How does a small helical protein grip a surface that is both oily and charged? The target is an RNA polymerase sigma factor 70 region 4 type 2 domain-containing protein from Prevotellaceae. Its helices present hydrophobic patches among arginines, lysines and carboxylates, so a binder must cover the former while accommodating the latter.

Target sequence: MTIDEYKEEVKQIRPQMLFIAQSYLRDNDEAEDVVQDVLLKLWQLLDTLRLPMSPLASVLVKNRCIDVLRRHRYMVEVKDSIVDERQRDVDRYEAVIAIIDTLPTMQQTIMRLRHMEGMEISDIAKLTDSKEATVRKALSRARQAIKTQFLKLNSNE

Starting binder, 69 residues in two helices: DEESKEEEEELLEQLEKMGKALIEEAEETAKEIFKRRGVHDERLLEDIYQRFVAEAFFVLQILKFIMSS

Predicted structure:
Amino acid sequence: MTIDEYKEEVKQIRPQMLFIAQSYLRDNDEAEDVVQDVLLKLWQLLDTLRLPMSPLASVLVKNRCIDVLRRHRYMVEVKDSIVDERQRDVDRYEAVIAIIDTLPTMQQTIMRLRHMEGMEISDIAKLTDSKEATVRKALSRARQAIKTQFLKLNSNE
Amino acid sequence: DEESKEEEEELLEQLEKMGKALIEEAEETAKEIFKRRGVHDERLLEDIYQRFVAEAFFVLQILKFIMSS
């Protein structure tokens, strides 16, 4: 996708992205931040993606909104909780999520489509304009990278 | 492994607690959006719940993969 095609597509889909984000989030500033985060992610995939972006953009907006909602309740709970073994399990959950967010943009996108949206590999390949073999490689590389980074964090304590 | 099963069960309990907290946040958000727009989206809460469940299941699978060295 060219830069001009991206810019024109953003004009077309941004109102819908914002409408979706405002359906999940009561804070309009957070909804705008979600839209900007997803547009940045789509920009990082510019050389790979073909039009239309709207199906992928809608999925990414919804996923990002869930991250925001979860973080609100997590932050409140941590402040009010006494630290115990159950807090360690929440920390491990958040560590996995944080590592996913450090992966190359295509890898983290494909990982979320497969495992959070439940998309078949063939549908992910179509949506990301990739081959099925490329999608399978991205999933395998992502899982291994998460394992490596998670084990490094725990061994360096 | 018996230790792996206990760790998984403890993680499931924490994910259920996080899921309940997420649903409470979503319910408060839905009430606020209804006041603002005058329209209630019945599918919003179900969609938020289903997406959280998928995320939690994925994290469990990854943690199992990590522990199965």
């Amino acid at each position: 996708m060219t830069i001009d095609e991206y810019k024109e597509e953003v004009k077309q889909i941004r109102p819908q992205m914002l409408f979706i984000a405002q359906s999940y989030l009561r804070d309009n500033d957070e909804a705008e931040d979600v839209v900007q985060d997803v547009l940045l992610k789509l920009w990082q995939l510019l050389d790979t993606l073909r039009l239309p972006m709207s199906p992928l953009a809608s999925v990414l907006v919804k996923n990002r909104c869930i991250d925001v909602l979860r973080r609100h309740r997590y932050m409140v709970e941590v402040k009010d909780s006494i630290v115990d073994e159950r807090q360690r399990d929440v920390d491990r959950y958040e560590a996995v999520i944080a590592i996913i967010d450090t992966l190359p943009t295509m890898q983290q996108t494909i990982m979320r489509l497969r495992h959070m949206e439940g998309m078949e590999i063939s549908d992910i390949a179509k949506l990301t304009d990739s081959k099925e073999a490329t999608v399978r490689k991205a999933l395998s590389r992502a899982r291994q990278a998460i394992k490596t980074q998670f084990l490094k964090l725990n061994s360096n304590e | 492994d018996e230790e792996s099963k206990e760790e998984e069960e403890e993680l499931l309990e924490q994910l259920e607690k996080m899921g309940k907290a997420l649903i409470e946040e979503a319910e408060e958000t839905a009430k606020e959006i209804f006041k603002r727009r005058g329209v209630h989206d019945e599918r919003l809460l179900e969609d938020i719940y289903q997406r959280f469940v998928a995320e939690a299941f994925f994290v469990l699978q990854i943690l199992k993969f990590i522990m199965s060295s």

Every structure and outcome here comes from computation, with no affinity measured. Each candidate makes swaps in the incumbent, the best binder so far, and is compared with it.

## Candidate 1: E24V and I66E

What happens when helix 1 loses a glutamate and helix 2 gains one?

Prediction: Binding is weaker, and the starting design remains the incumbent. Binder E24 has no steady contact, but binder I66 rests against target K147, F150 and L151. The candidate cannot be placed confidently on the target. A charge in that largely oily patch is the likelier culprit, though the swaps are not separated.

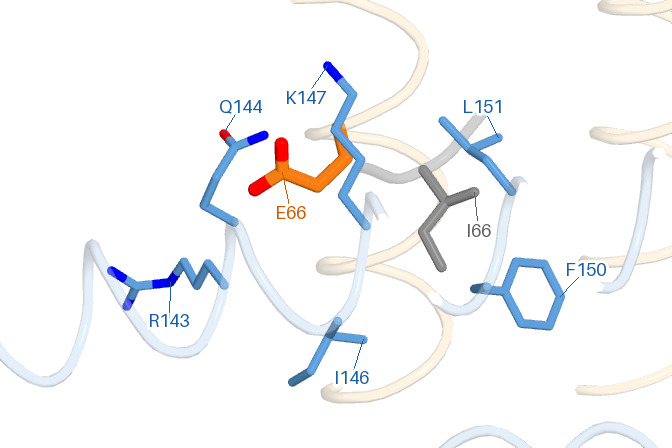
I66E near target K147, F150 and L151, with the old side chain gray, the new one orange and target residues blue. Only one of the repeated predictions is pictured each time, with dashes for its possible hydrogen bonds; the text follows the consensus of the predictions, so the two can differ.

## Candidate 2: L22A and L44I

Does it matter if one leucine shrinks and another changes its branching?

Prediction: Binding hardly changes, so neither swap is kept. Binder L22 only grazes target R73, and alanine gives that up. At binder position 44, isoleucine covers target S23 and Y24 as leucine does, suggesting that either shape fits.

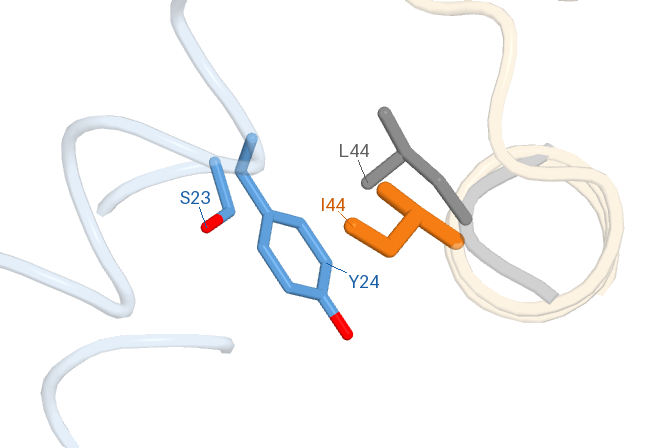
L44I beside target S23 and Y24.

## Candidate 3: L22V and I48D

How about a valine in helix 1 and an aspartate in helix 2?

Prediction: Binding is far weaker, and the incumbent stays. Binder I48 normally nestles among target Y24, I66 and L69, but this candidate has no reliable bound arrangement. Since the previous candidate tolerates a smaller residue at 22, suspicion falls on the aspartate, which would have to shed water to enter a hydrophobic patch.

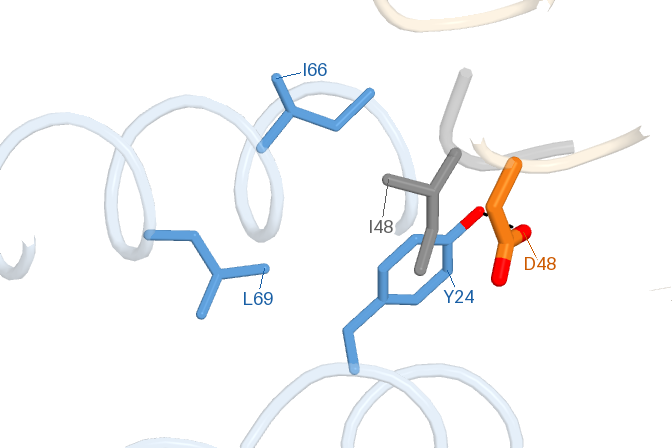
I48D with target Y24, I66 and L69.

## Candidate 4: Q14N and E28M

What comes of a shorter amide and a new methionine in helix 1?

Prediction: Binding is about the same, and the pair is dropped. Binder N14 brushes target D89 just as glutamine does. M28 lightly touches target R73, where glutamate has no steady partner. Both seem too peripheral to matter much.

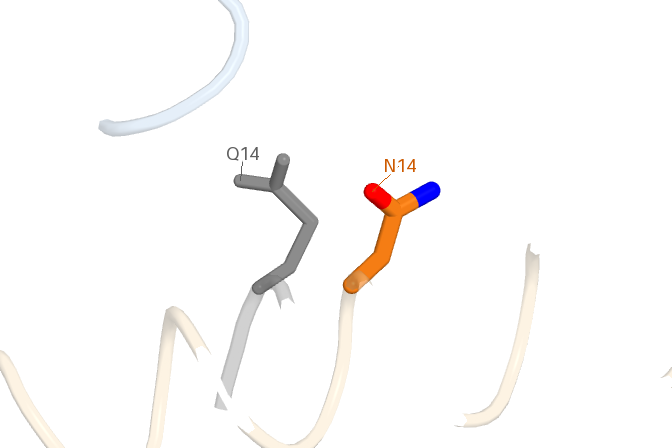
Q14N, with the old binder laid onto the new pose and no target residue close enough to draw.

## Candidate 5: M67Y

What does an aromatic ring do near the binder's C-terminus?

Prediction: Binding stays level, leaving the incumbent in place. Binder M67 has no lasting contact, whereas tyrosine lies against target F150. An added contact need not bring a predicted gain, and the contacts alone do not say why this one brings none.

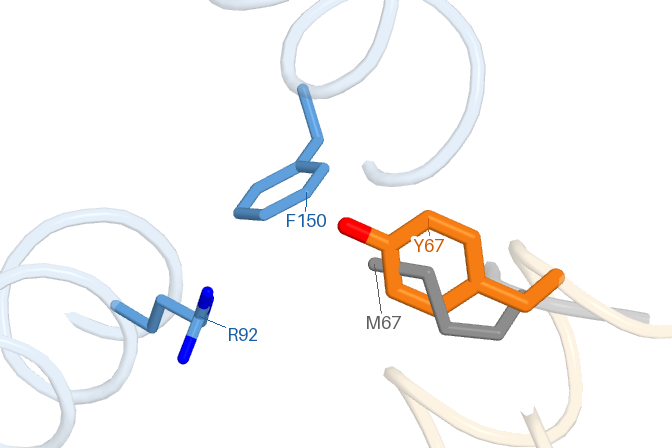
M67Y near target R92 and F150.

## Candidate 6: Q14Y

And a tyrosine in helix 1?

Prediction: There is no appreciable shift in binding, so Q14 stays. The ring leans on target D89, which glutamine only skims, while binder F58 loses contact with target M116. With asparagine also tolerated, position 14 looks permissive.

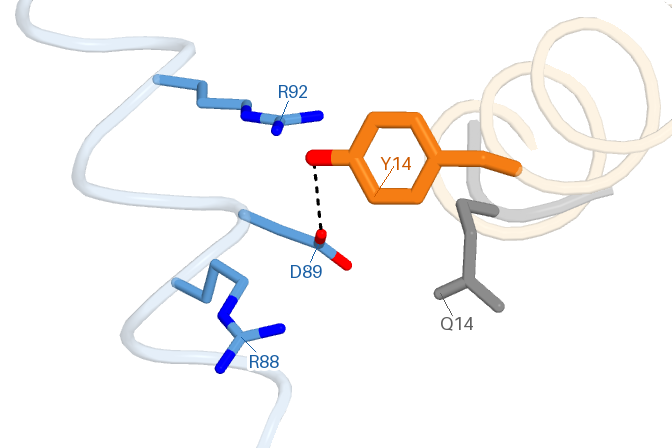
Q14Y near target R88, D89 and R92, with the old binder laid onto the new pose.

## Candidate 7: K5P and E55L

What if proline replaces an early lysine and leucine replaces a glutamate midway along helix 2?

Prediction: Binding is stronger, and this becomes the incumbent. Binder position 5 has no steady contact before or after. Binder E55 forms a salt bridge with target R70 and a hydrogen bond with Y93, but it also sits near the negative D67 and against Y93, I97 and M116.

Leucine keeps that packing while giving up the polar bonds and the repulsion. A neutral side chain plausibly suits this oily spot better, though a contribution from the proline cannot be excluded.

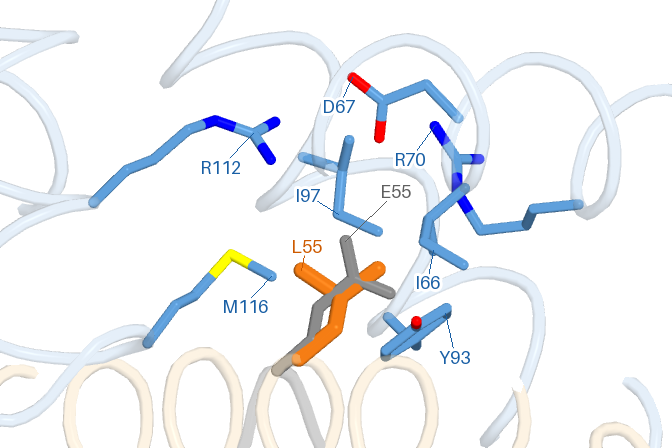
E55L among target D67, R70, Y93, I97 and M116.

## Candidate 8: E25D and F65N

How does the binder respond to a shorter acid at 25 and an amide at 65?

Prediction: The pair weakens binding and is discarded. Binder D25 makes a salt bridge with target R73 in place of glutamate's packing. Binder F65 lies along target R143 and K147, whereas asparagine scarcely reaches R143. Losing the ring's cover over those long side chains may be costly, but binder K17 and E24 also lose salt bridges to target E85 and R86.

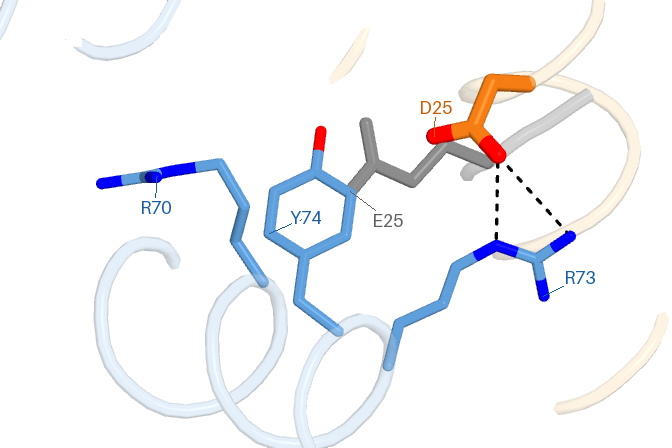
E25D near target R70, R73 and Y74.

## Candidate 9: I66W

What does tryptophan do in place of the binder's last isoleucine?

Prediction: Binding becomes much weaker, so isoleucine stays. Its fit against target K147, F150 and L151 gives way to a complex too uncertain to interpret. Tryptophan is probably too bulky. Together with the earlier glutamate, this suggests that the spot needs both modest size and hydrophobicity.

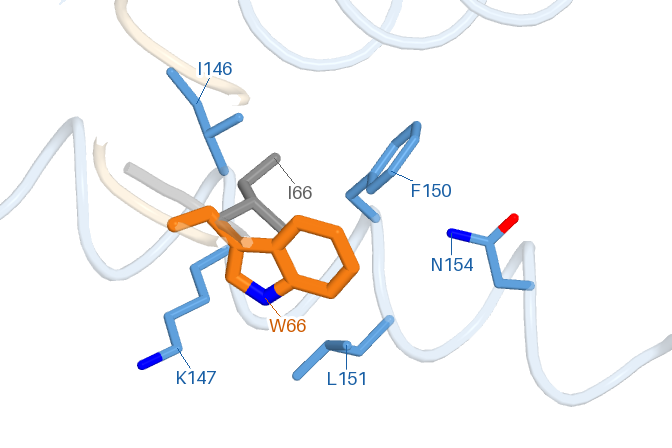
I66W near target I146, K147, F150 and L151.

## Candidate 10: E25Q

Does the charge at binder position 25 matter?

Prediction: Binding is essentially unchanged, and the incumbent holds. Glutamate rests on target R73, while glutamine only brushes R73 and V90. Binder E32 picks up a salt bridge to R73 as E24 loses its bridge to target R86, so the charged contacts here may compensate for one another.

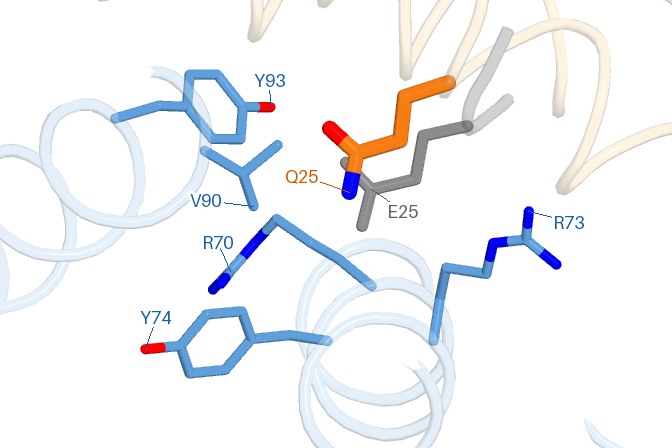
E25Q near target R70, R73, V90 and Y93.

## Candidate 11: L22T and F65M

What follows from threonine at 22 and methionine at 65?

Prediction: Weaker binding follows, and both are set aside. Binder L22 contacts target Y93 in the incumbent, and threonine does too. M65 keeps target R143 but lets go of K147, which asparagine also fails to hold. This hints that a ring suits position 65, although both comparisons include a second swap, and here binder L55 also loses target Y93.

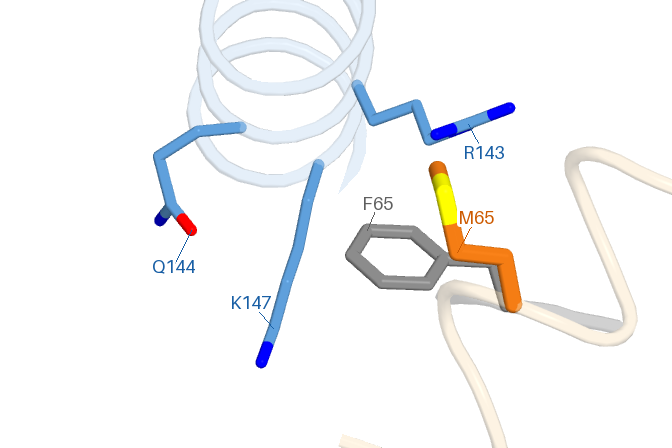
F65M beside target R143, Q144 and K147.

## Candidate 12: F52L

What happens when leucine replaces a ring in the middle of helix 2?

Prediction: Binding strengthens, making this the new incumbent. Binder F52 touches target I66, L69 and R70, and leucine keeps I66 and R70. Meanwhile binder L55 reaches target R70, and binder E25 gains target V90 and a salt bridge to R86. The smaller side chain may let its neighbours settle closer.

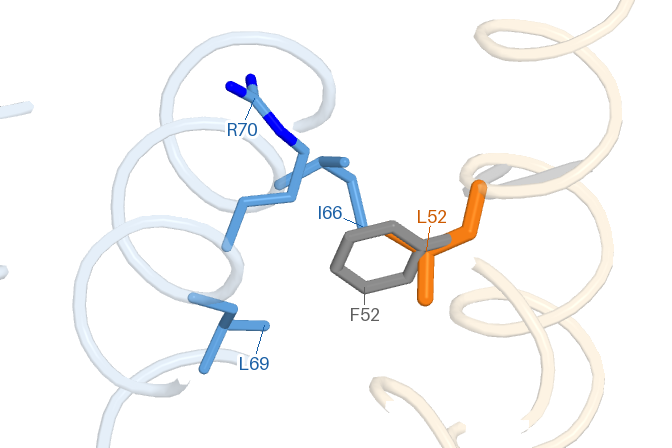
F52L with target I66, L69 and R70.

## Candidate 13: T29D and L52F

What if the ring returns alongside an aspartate at 29?

Prediction: Binding is weaker, so T29 and L52 remain. Binder D29 turns threonine's hydrogen bond with target R73 into a salt bridge. F52 regains target L69, but binder L55 loses target R70. This partly reverses the previous candidate's changes and fits a preference for leucine, leaving the aspartate's own effect unknown.

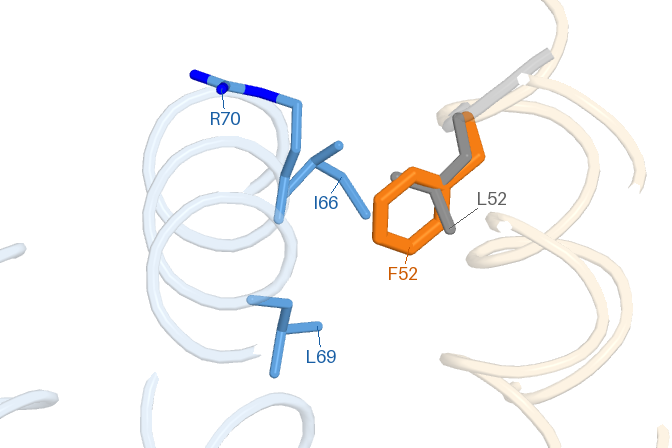
L52F with target I66, L69 and R70.

## Candidate 14: E28L and I33Q

How does helix 1 fare with one position oilier and another more polar?

Prediction: Binding comes out much the same, and neither swap carries forward. Binder L28 settles against target R73, which glutamate only grazes, and Q33 touches target L69 as isoleucine does. Binder T29 loses its hold on R73, so gains and losses may cancel.

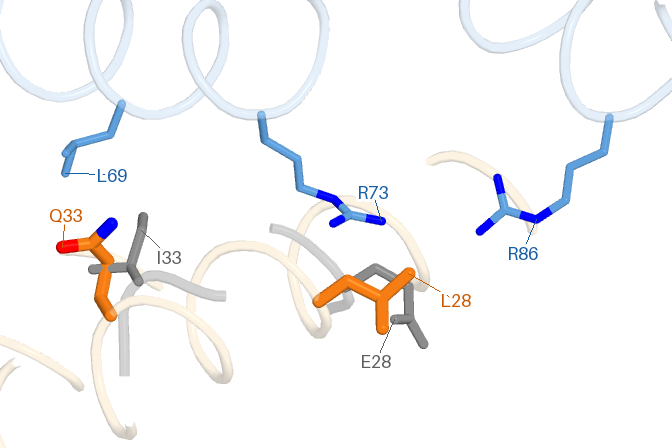
E28L and I33Q near target L69, R73 and R86.

## Candidate 15: K17R and E32D

Do two swaps that preserve charge make a difference?

Prediction: They give stronger binding, and both enter the incumbent. Binder K17 forms a salt bridge with target E85. Arginine instead lies against E85 and bridges to D89, despite the nearby positive R92. Binder D32 gives up glutamate's bridge to target R73. Arginine's broad charged tip may suit the acidic patch, but neither swap is tested alone.

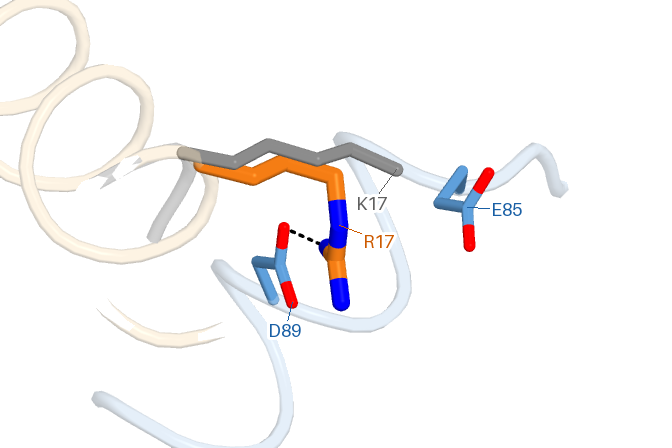
K17R with target E85 and D89.

## Candidate 16: F65Y

What does a hydroxyl on the ring at 65 change?

Prediction: Binding is stronger, and tyrosine is carried forward. Like phenylalanine, binder Y65 lies along target R143 and K147, and it adds a hydrogen bond to Q144. Keeping the flat surface that asparagine and methionine lack, while reaching a polar partner, probably explains the gain.

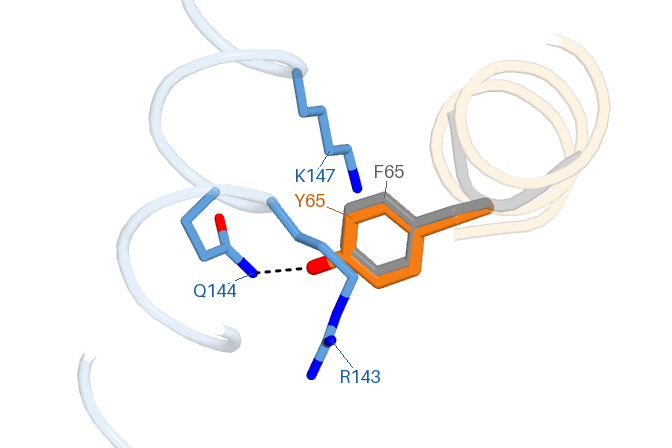
F65Y with target R143, Q144 and K147.

## Candidate 17: F57P

What does proline do in the middle of helix 2?

Prediction: Binding is far weaker, and the incumbent stands. Neither residue at binder position 57 steadily touches the target, so direct contacts do not explain this. Proline lacks the backbone NH a helix needs and may distort the segment carrying binder L55, F58 and V59. Binder R17 and E24 also lose their salt bridges to target D89 and R86.

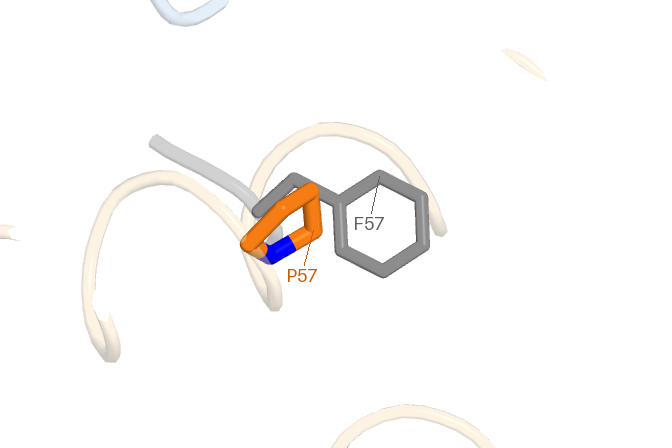
F57P, with no target residue close enough to draw.

## What this target wants

The best design is candidate 16, carrying K5P, K17R, E32D, F52L, E55L and F65Y. Its predicted binding is far stronger than the starting design's, and its interface is modelled with confidence.

Final binder: DEESPEEEEELLEQLERMGKALIEEAEETAKDIFKRRGVHDERLLEDIYQRLVALAFFVLQILKYIMSS

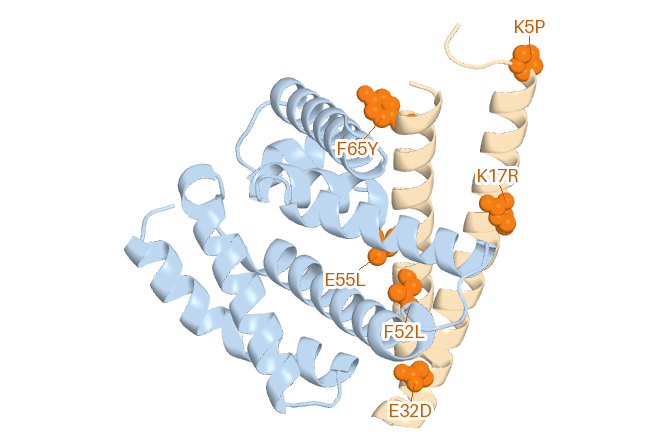
The final complex, with the target pale blue, the binder pale orange and side chains that differ from the start as orange spheres.

The predictions favor a hydrophobic face on binder helix 2. Binder I48 meets target Y24, I66 and L69, leucine outdoes phenylalanine at 52, and L55 covers target Y93, I97 and M116. Binder F58, V59, I62 and L63, never varied, extend that face. Further along, binder position 65 favors tyrosine against target R143, Q144 and K147, and 66 favors isoleucine beside target F150.

On helix 1, the favored design pairs binder R17 with target D89, and binder E24 and E25 with the target's R73 and R86 patch, though glutamine serves equally at 25. Binder positions 14, 28, 44 and 67 appear tolerant.

The predictions argue against tryptophan at binder position 66 and proline in the middle of helix 2. Less directly, they discourage acids at 48, 55 and 66, and losing the ring at 65.